A binder for this site on Cryptosporidium prefoldin subunit 6 faces a mixed chemical problem. Helices and strands lie side by side, presenting aliphatic and methionine side chains among charged residues and polar backbone groups. Covering the nonpolar surface is favorable, but any polar group buried along with it gives up water and needs a new partner.

The target sequence is: MVSTSNEHELITKEFLETQKKFEQINERRRILVAQESENQMVSKELELLESDAVIYKLVGSVMVKQSLDDAKSTVSKRLEYITGEIESVNKSFESLQSKLVEKSNQLQKLQKA

The starting design, a helical minibinder of 73 residues, is: SEERRRRVPEGARYIEERYGPEAARHFREVMAKGSKARIREAYAAILLNAVQAGDMEEGDKAVADFLRPLLDQ

A model of the two together, with the target as the first chain:
């Protein structure tokens, strides 16, 4: 009786902790997907520019000329990073989702006599 | 064209607040006298600077949405 009550309380705490982590990973995934879309848009527009195009970069409040090749390289590196982060987040999402189901099933069993 | 006259001052004000007076002056120049190629450069630059700043704000999207139809021809 006492150990069952403590077990229920412990699993409930773990469920809530896992739920918070799941919400955080969902928000991170949403942010990363938006960033991926934005950087893909930039990459497409850079590819449409003429070879002599001039892109300005803002450093503080000063405009500095940036070569087209450097701009393309920067965006490409950002996309590689973002894509890798999404893969990592997707694995964490699946793991946390399975954990939530497991904890939910445990709690359901404890509520039944 | 009349939409362009109305929207350019709004875009320039946003750009000045976010990116400074130098960027706003450049934007006005491009919109006043720029070829399609120069407008495409300005469009790409706005998008690039927004993502380099960390995220694309609503004002960045509004300026981009204004410029996009000008480039679809």
């Amino acid at each position: 009786m006492v150990s069952t009550s403590n077990e229920h309380e412990l699993i409930t705490k773990e469920f809530l902790e896992t739920q918070k982590k799941f919400e955080q990973i969902n928000e991170r995934r949403r942010i990363l997907v938006a960033q991926e879309s934005e950087n893909q848009m930039v990459s497409k527009e850079l590819e449409l520019l003429e070879s002599d195009a001039v892109i300005y970069k803002l450093v503080g409040s000063v405009m500095v000329k940036q070569s087209l090749d450097d701009a393309k390289s920067t965006v490409s590196k950002r996309l590689e990073y973002i894509t890798g982060e999404i893969e990592s987040v997707n694995k964490s999402f699946e793991s946390l989702q399975s954990k939530l189901v497991e904890k939910s099933n445990q709690l359901q069993k404890l509520q039944k006599a | 064209s009349e939409e362009r006259r109305r929207r350019v001052p709004e875009g320039a004000r946003y750009i000045e607040e976010r990116y400074g007076p130098e960027a706003a002056r450049h934007f006005r120049e491009v919109m006043a006298k720029g070829s399609k190629a120069r407008i495409r450069e300005a469009y790409a630059a706005i998008l690039l600077n927004a993502v380099q700043a960390g995220d694309m704000e609503e004002g960045d999207k509004a300026v981009a949405d204004f410029l996009r139809p000008l480039l679809d021809q």

All structures and outcomes here are computed rather than measured, each effect coming from a comparison of predicted interfaces. Mutations always refer to the binder, and target residues are labelled as such. Each design is made from and compared with the baseline, the best design up to that point.

Design 1 carries E22M+R40Y. Binder E22, on helix 2, rests against target M63, while R40, on helix 3, forms a salt bridge with target E45 and lies against target L48 and L49. With these mutations, predicted affinity falls steeply. No reliable bound arrangement emerges, so the new contacts are unknown. A rigid ring may fit the target helix less well than a flexible arginine, but either mutation could be responsible.

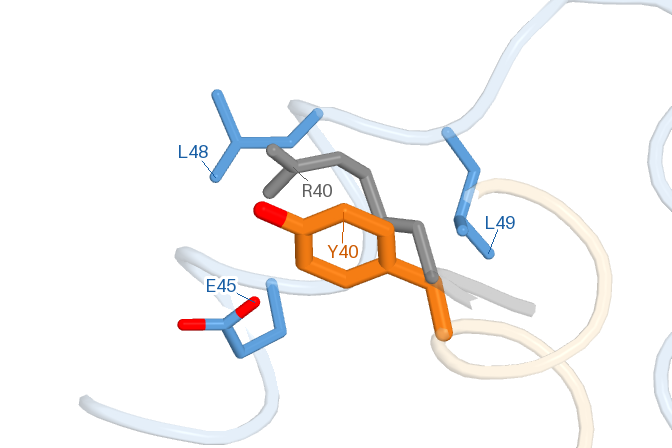
Binder R40Y beside target E45, L48 and L49, with the old side chain in gray, the new one in orange and target residues in blue. Here and below, any dashes link polar atoms that lie close in one sampled model; the discussion ignores those that don't recur across predictions.

Design 2 introduces Y19E+E41M+A45Y, at positions that touch target L58, A53 and I55, respectively. This binder is predicted to underperform the baseline by a wide margin, and its placement on the target is uncertain. A charge next to a leucine and a bulky ring in the space of an alanine are both plausible liabilities.

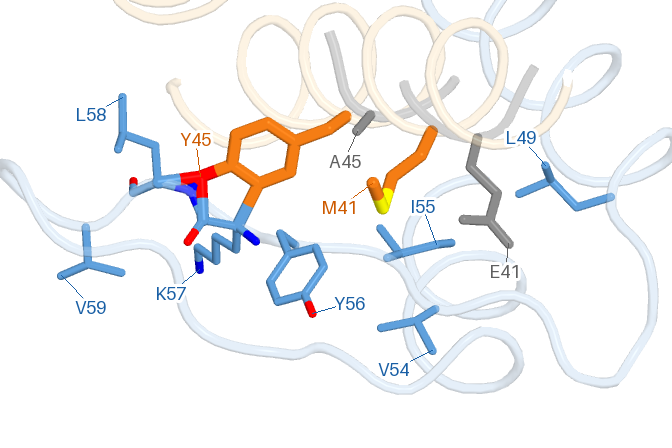
Binder E41M and A45Y with target L49 and the stretch from V54 to V59.

Design 3 combines E41Y+A44H on helix 3, where the glutamate meets target A53 and the alanine meets target L49. Modelled affinity is greatly decreased relative to the baseline. The complex is too uncertain to assign contacts, though two rings on successive turns might hold the helix away from the target.

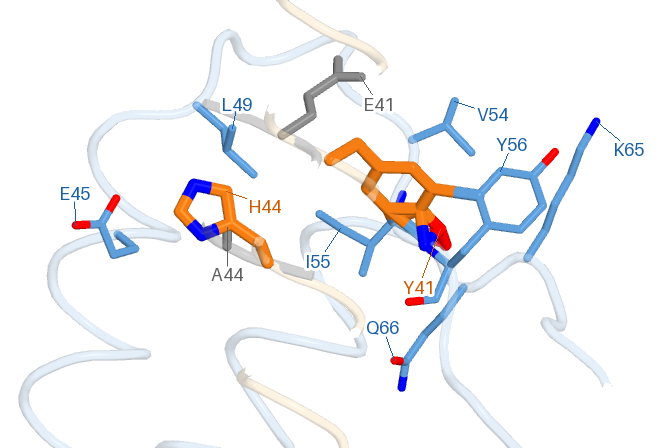
Binder E41Y+A44H among target residues including E45, L49, V54, I55 and Y56.

Design 4 carries A45I+K61R. Binder A45 touches target I55, whereas K61, on helix 4, has no persistent partner. The computed result is a gain in binding, and this design becomes the baseline. Binder I45 reaches both I55 and Y56 of the target, R61 forms a salt bridge with target E38, and A23 picks up target L58. Fuller nonpolar coverage of the strand and the new charge pair could each contribute, and their effects are not separated.

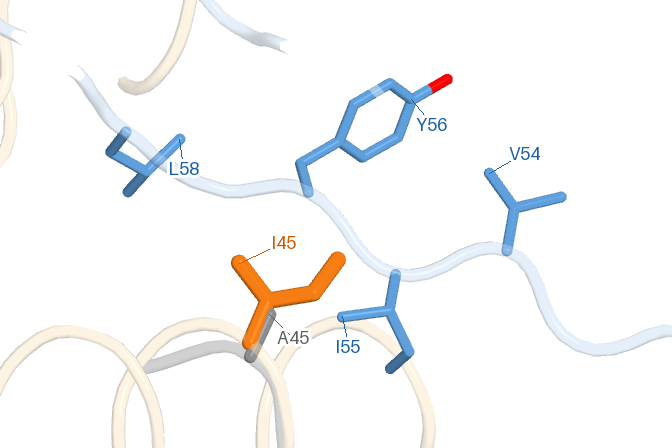
Binder A45I with target V54, I55, Y56 and L58.

Design 5 introduces G20H+H26M+R40W. Binder G20, in a loop, grazes target G60 and S61, H26 lies against target M63, and R40 contacts target E45, L48 and L49. For predicted binding, the combination is strongly detrimental. No dependable complex is obtained. Another aromatic residue at binder position 40 may be the difficulty, although replacing a loop glycine could also strain the binder's fold.

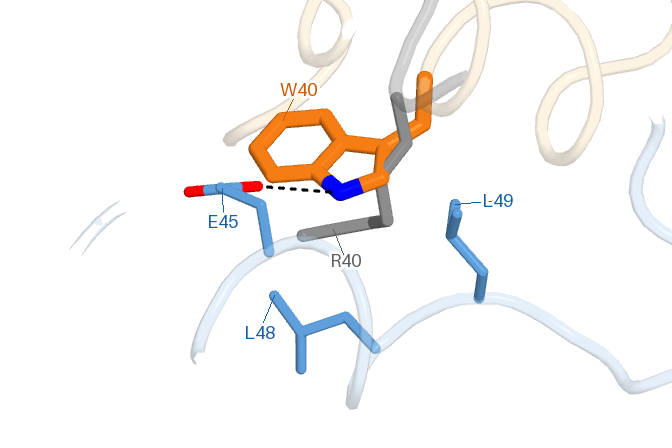
Binder R40W beside target E45, L48 and L49.

Design 6 carries E41R+N49A. Binder E41 touches target A53, and N49, on helix 3, hydrogen bonds to the backbone of target Y56 and L58 while packing against target K57 and L58. With this pair, expected affinity drops sharply, and the binder has no well-defined position. Alanine cannot replace the hydrogen bonds of the asparagine amide, which is a likely cost, though the accompanying charge reversal may also matter.

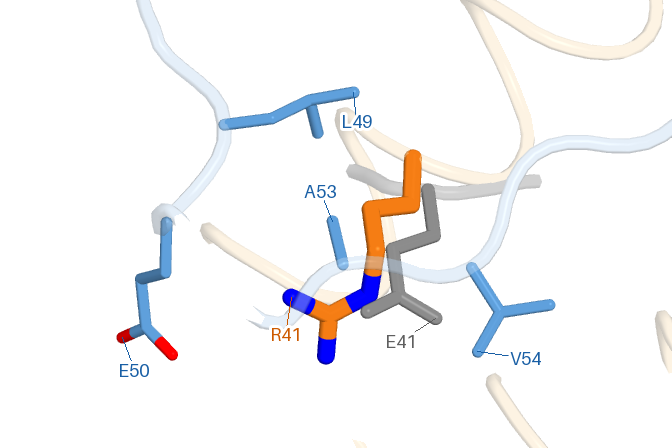
Binder E41R with target L49, E50, A53 and V54.

Design 7 combines A37R+D55G+M56I. Binder A37, on helix 3, makes no lasting contact. In the loop after that helix, D55 skims target E38, and M56 both packs against it and hydrogen bonds to it through the binder backbone. This binder outperforms the baseline in predicted binding and replaces it. The new R37 lies against target E50 and forms a salt bridge with target D52, while G55 and I56 keep their predecessors' contacts. Binder R40 loses target L48 and its salt bridge to target E45, and binder L47 also leaves that glutamate. Adding a positive charge and removing a negative one probably suits this acidic surface, although no single mutation can be credited.

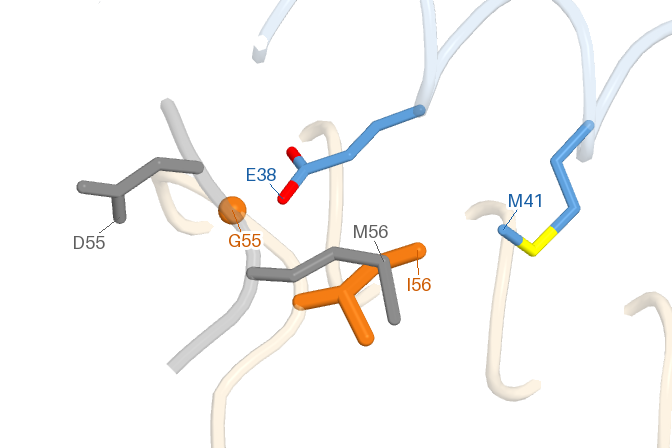
Binder M56I and D55G near target E38 and M41.

Design 8 introduces E41I+Y43K+N49L. Binder E41 and Y43 rest on target A53 and E45, respectively, and N49 bonds to the backbone of target Y56 and L58. Predicted affinity is far below that of the baseline, with no trustworthy model of the contacts. Leucine is close to asparagine in size but lacks its amide, so it may leave the strand's backbone groups without partners. The other two mutations could add to the loss.

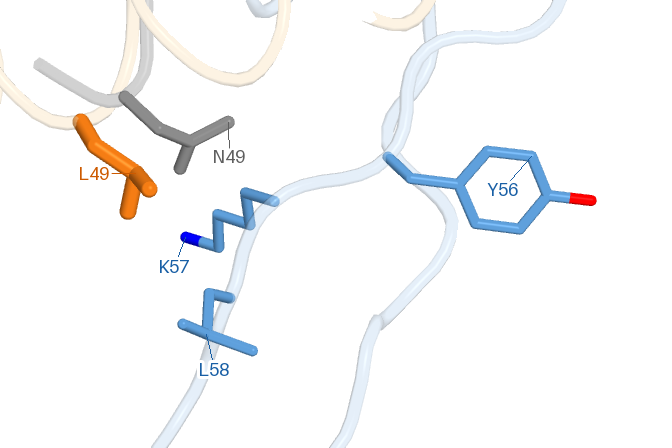
Binder N49L with target Y56, K57 and L58.

Design 9 carries Y19F+Q52L. Binder Y19, on helix 1, covers target L58, and Q52, on helix 3, only brushes target K57. The prediction is a gain in binding, and both mutations pass into the baseline. Binder F19 stays on target L58, while L52 packs against target K57 and R78. Binder N49 regains target K57 and the V51 backbone bonds to target R78, although A23 and A44 loosen from target L58 and L49. Leucine plausibly suits the long aliphatic stems of lysine and arginine, and removing a hydroxyl near target L58 may help too.

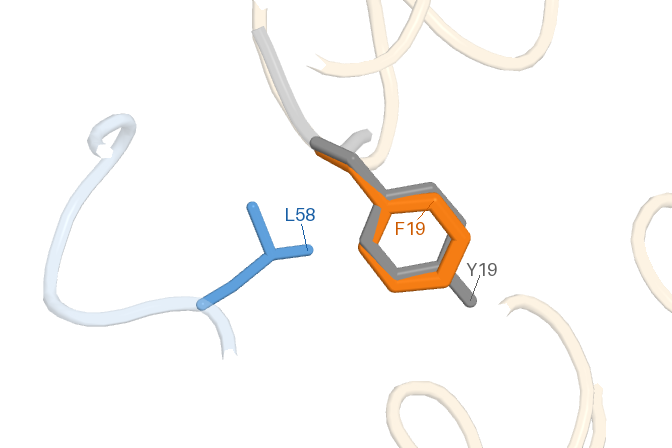
Binder Y19F beside target L58.

Design 10 combines A23V+A44S. Both alanines make only glancing contact, A23 with target L58 and M63, and A44 with target E45, L46 and L49. For modelled binding, the pair is detrimental. Binder V23 now packs against target M63, S44 remains marginal, and N49 loses its packing against target L58. The larger valine may shift the binder on the strands, or serine may be poorly suited to a helical position near leucines.

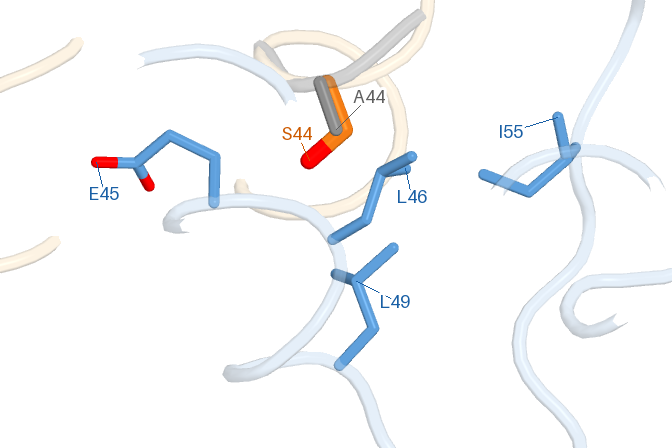
Binder A44S with target E45, L46, L49 and I55.

Design 11 introduces E41L+L52S. In the baseline, binder E41 touches target A53 and hydrogen bonds to the backbone of target V54, and L52 lies along target K57 and R78. With these mutations, computed affinity falls a long way. Neither new side chain makes more than faint contact. Binder I45 loses target Y56, N49 loses target K57, and V51 loses its bond to target R78, while R40 and A44 settle onto target L48 and L49. Helix 3 appears to have lost support at both mutated sites.

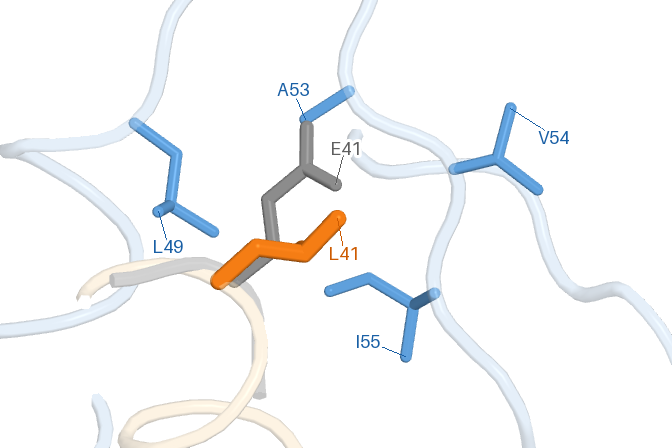
Binder E41L with target L49, A53, V54 and I55.

Design 12 carries E41A+I56Y. Binder E41 engages target A53 and V54, while I56 packs against target E38 and M41 and bonds to the former through its backbone. Expected affinity is decreased relative to the baseline. Binder A41 scarcely reaches the target, whereas Y56 keeps the isoleucine's contacts and adds a hydrogen bond to the backbone of target E38, and V51 gains target N39. These additions may not repay what the alanine gives up, or the tyrosine may carry a cost of its own.

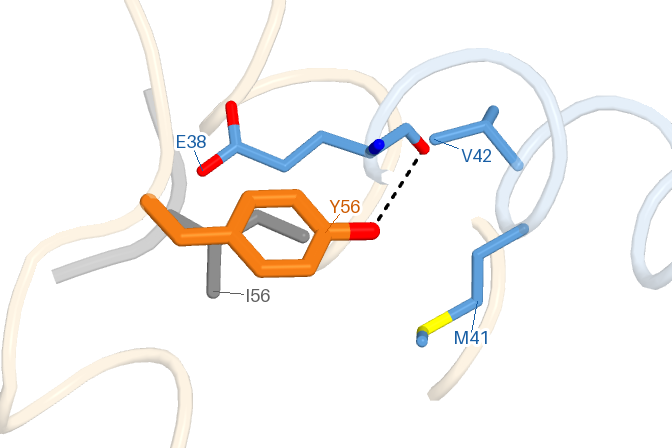
Binder I56Y near target E38, M41 and V42.

Design 13 combines F19L+Y43N+N49M. Binder F19 covers target L58, Y43 rests on target E45, and N49 bonds to the backbone of target Y56 and L58. This binder is predicted to bind far more weakly than the baseline. Its L19 retains target L58, but N43 hardly reaches target E45, and M49 packs against target Y56, K57, L58 and M63 without the hydrogen bonds. Binder E22 gains target V62, while E41, L47 and L52 lose their links to target V54, M41 and K57, respectively. Nonpolar contact seems a poor substitute for the amide, though the two lost rings may share the blame.

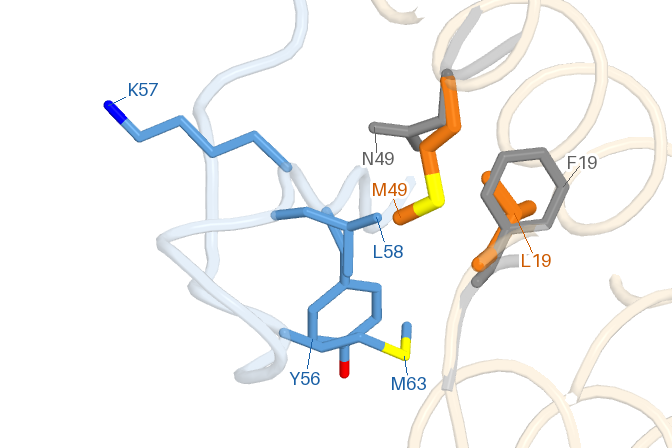
Binder N49M and F19L with target Y56, K57, L58 and M63.

Design 14 introduces L47R+L52Q. Binder L47 packs against target M41, and L52 against target K57 and R78. The modelled result is a large loss of binding. Both replacements only graze the target, and the hydrogen bonds from binder E41 to target V54 and from binder I56 to target E38 disappear, although A44 regains target L49. Polar side chains probably favor water over the surfaces that the leucines cover.

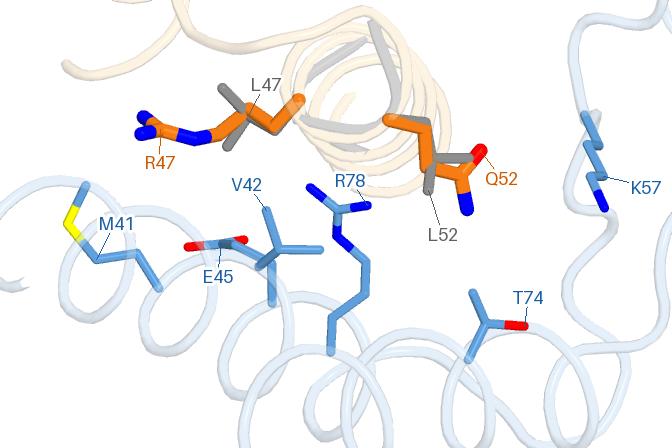
Binder L47R+L52Q with target M41, V42, E45, K57, T74 and R78.

Design 15 carries E41T+I56L, replacing the glutamate that contacts target A53 and V54 and the isoleucine that contacts target E38 and M41. For predicted binding, the pair is roughly neutral, and the baseline is retained. Binder T41 makes only slight contact, L56 keeps target E38 but not M41, and R61 recovers its salt bridge with target E38. Either the bond to target V54 is dispensable or other changes offset its loss.

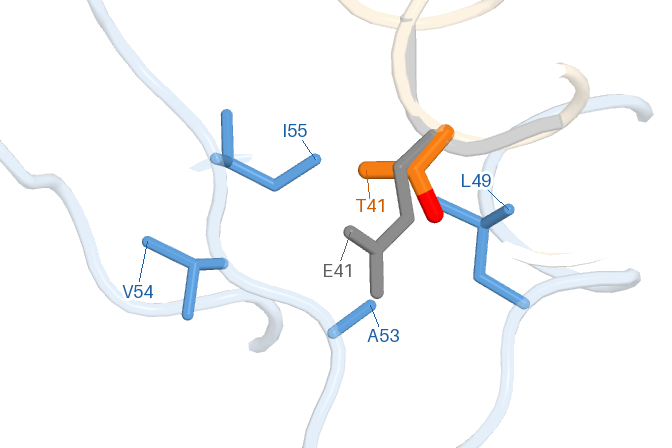
Binder E41T with target L49, A53, V54 and I55.

Design 16 combines F19Y+A23T. Binder F19 sits on target L58, and A23 lightly touches target L58 and M63. With these mutations, predicted affinity falls. Binder Y19 keeps target L58 and T23 packs against target M63, but E22 loses its hydrogen bond to that methionine's backbone. As with valine, a branched residue at binder position 23 may disturb its neighbors, although the restored tyrosine hydroxyl could also be unfavorable.

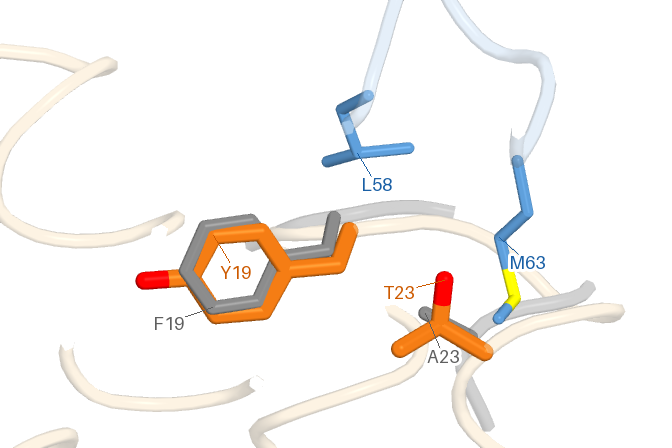
Binder F19Y+A23T beside target L58 and M63.

Design 17 introduces E22D+E41Q. Binder E22 packs against target M63 and bonds to its backbone, and E41 touches target A53 and bonds to the backbone of target V54. This binder approximately matches the baseline in computed binding and is not carried forward. Both hydrogen bonds survive, and Q41 still touches target A53. Binder A23 takes over from the shorter D22 in packing against target M63, while R37 leaves target E50. A negative charge at binder position 41 therefore seems unnecessary.

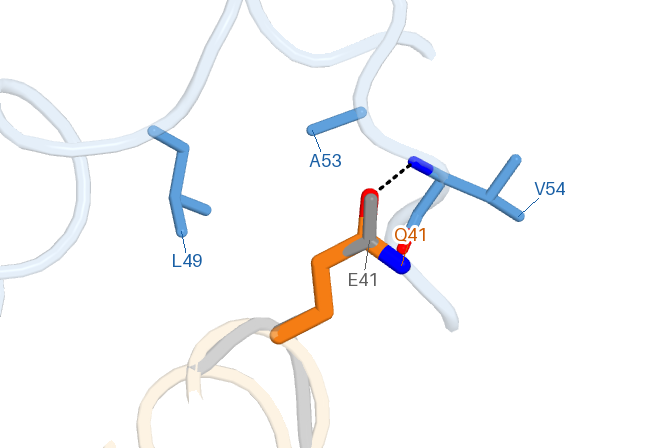
Binder E41Q with target L49, A53 and V54.

The best design overall is design 9, which carries Y19F+A37R+A45I+Q52L+D55G+M56I+K61R relative to the start. It is predicted to bind far better than the starting design, and its interface is modelled with confidence.

Its sequence is: SEERRRRVPEGARYIEERFGPEAARHFREVMAKGSKRRIREAYAIILLNAVLAGGIEEGDRAVADFLRPLLDQ

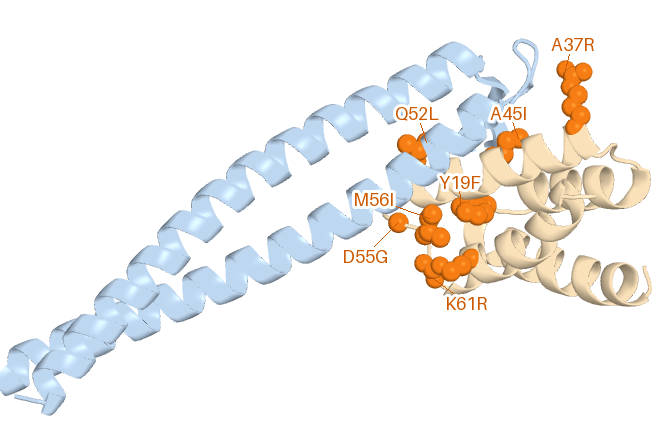
The whole final complex, with the target in pale blue, the binder in pale orange and the side chains that differ from the start as orange spheres.

The predictions favor a binder whose helix 3 combines aliphatic packing with hydrogen bonding to the target's strand. On that helix, I45 covers target I55 and Y56, L47 and L48 cover target M41 and V42, V51 meets target E38, V42 and R78, and L52 lies along target K57 and R78. Among them, the amide of binder N49 pairs with the backbone of target Y56 and L58. Around this core, the favored arrangement has phenylalanine at binder position 19 against target L58, arginine at 37 near target D52, tyrosine at 43 against target E45, and isoleucine or leucine at 56 beside target E38. An acidic residue at binder position 22 reaches the backbone of target M63, and position 41 appears to accept glutamate, glutamine or threonine.

Because the mutations come in groups, the features to avoid are inferences. Weaker predicted binding accompanies every replacement of binder N49, polar residues in place of L47 or L52, aromatic residues at binder positions 40, 41, 44 or 45, and branched residues at 23. Added bulk or extra contact is not favored in itself, particularly where it displaces the amide that pairs with the target's strand.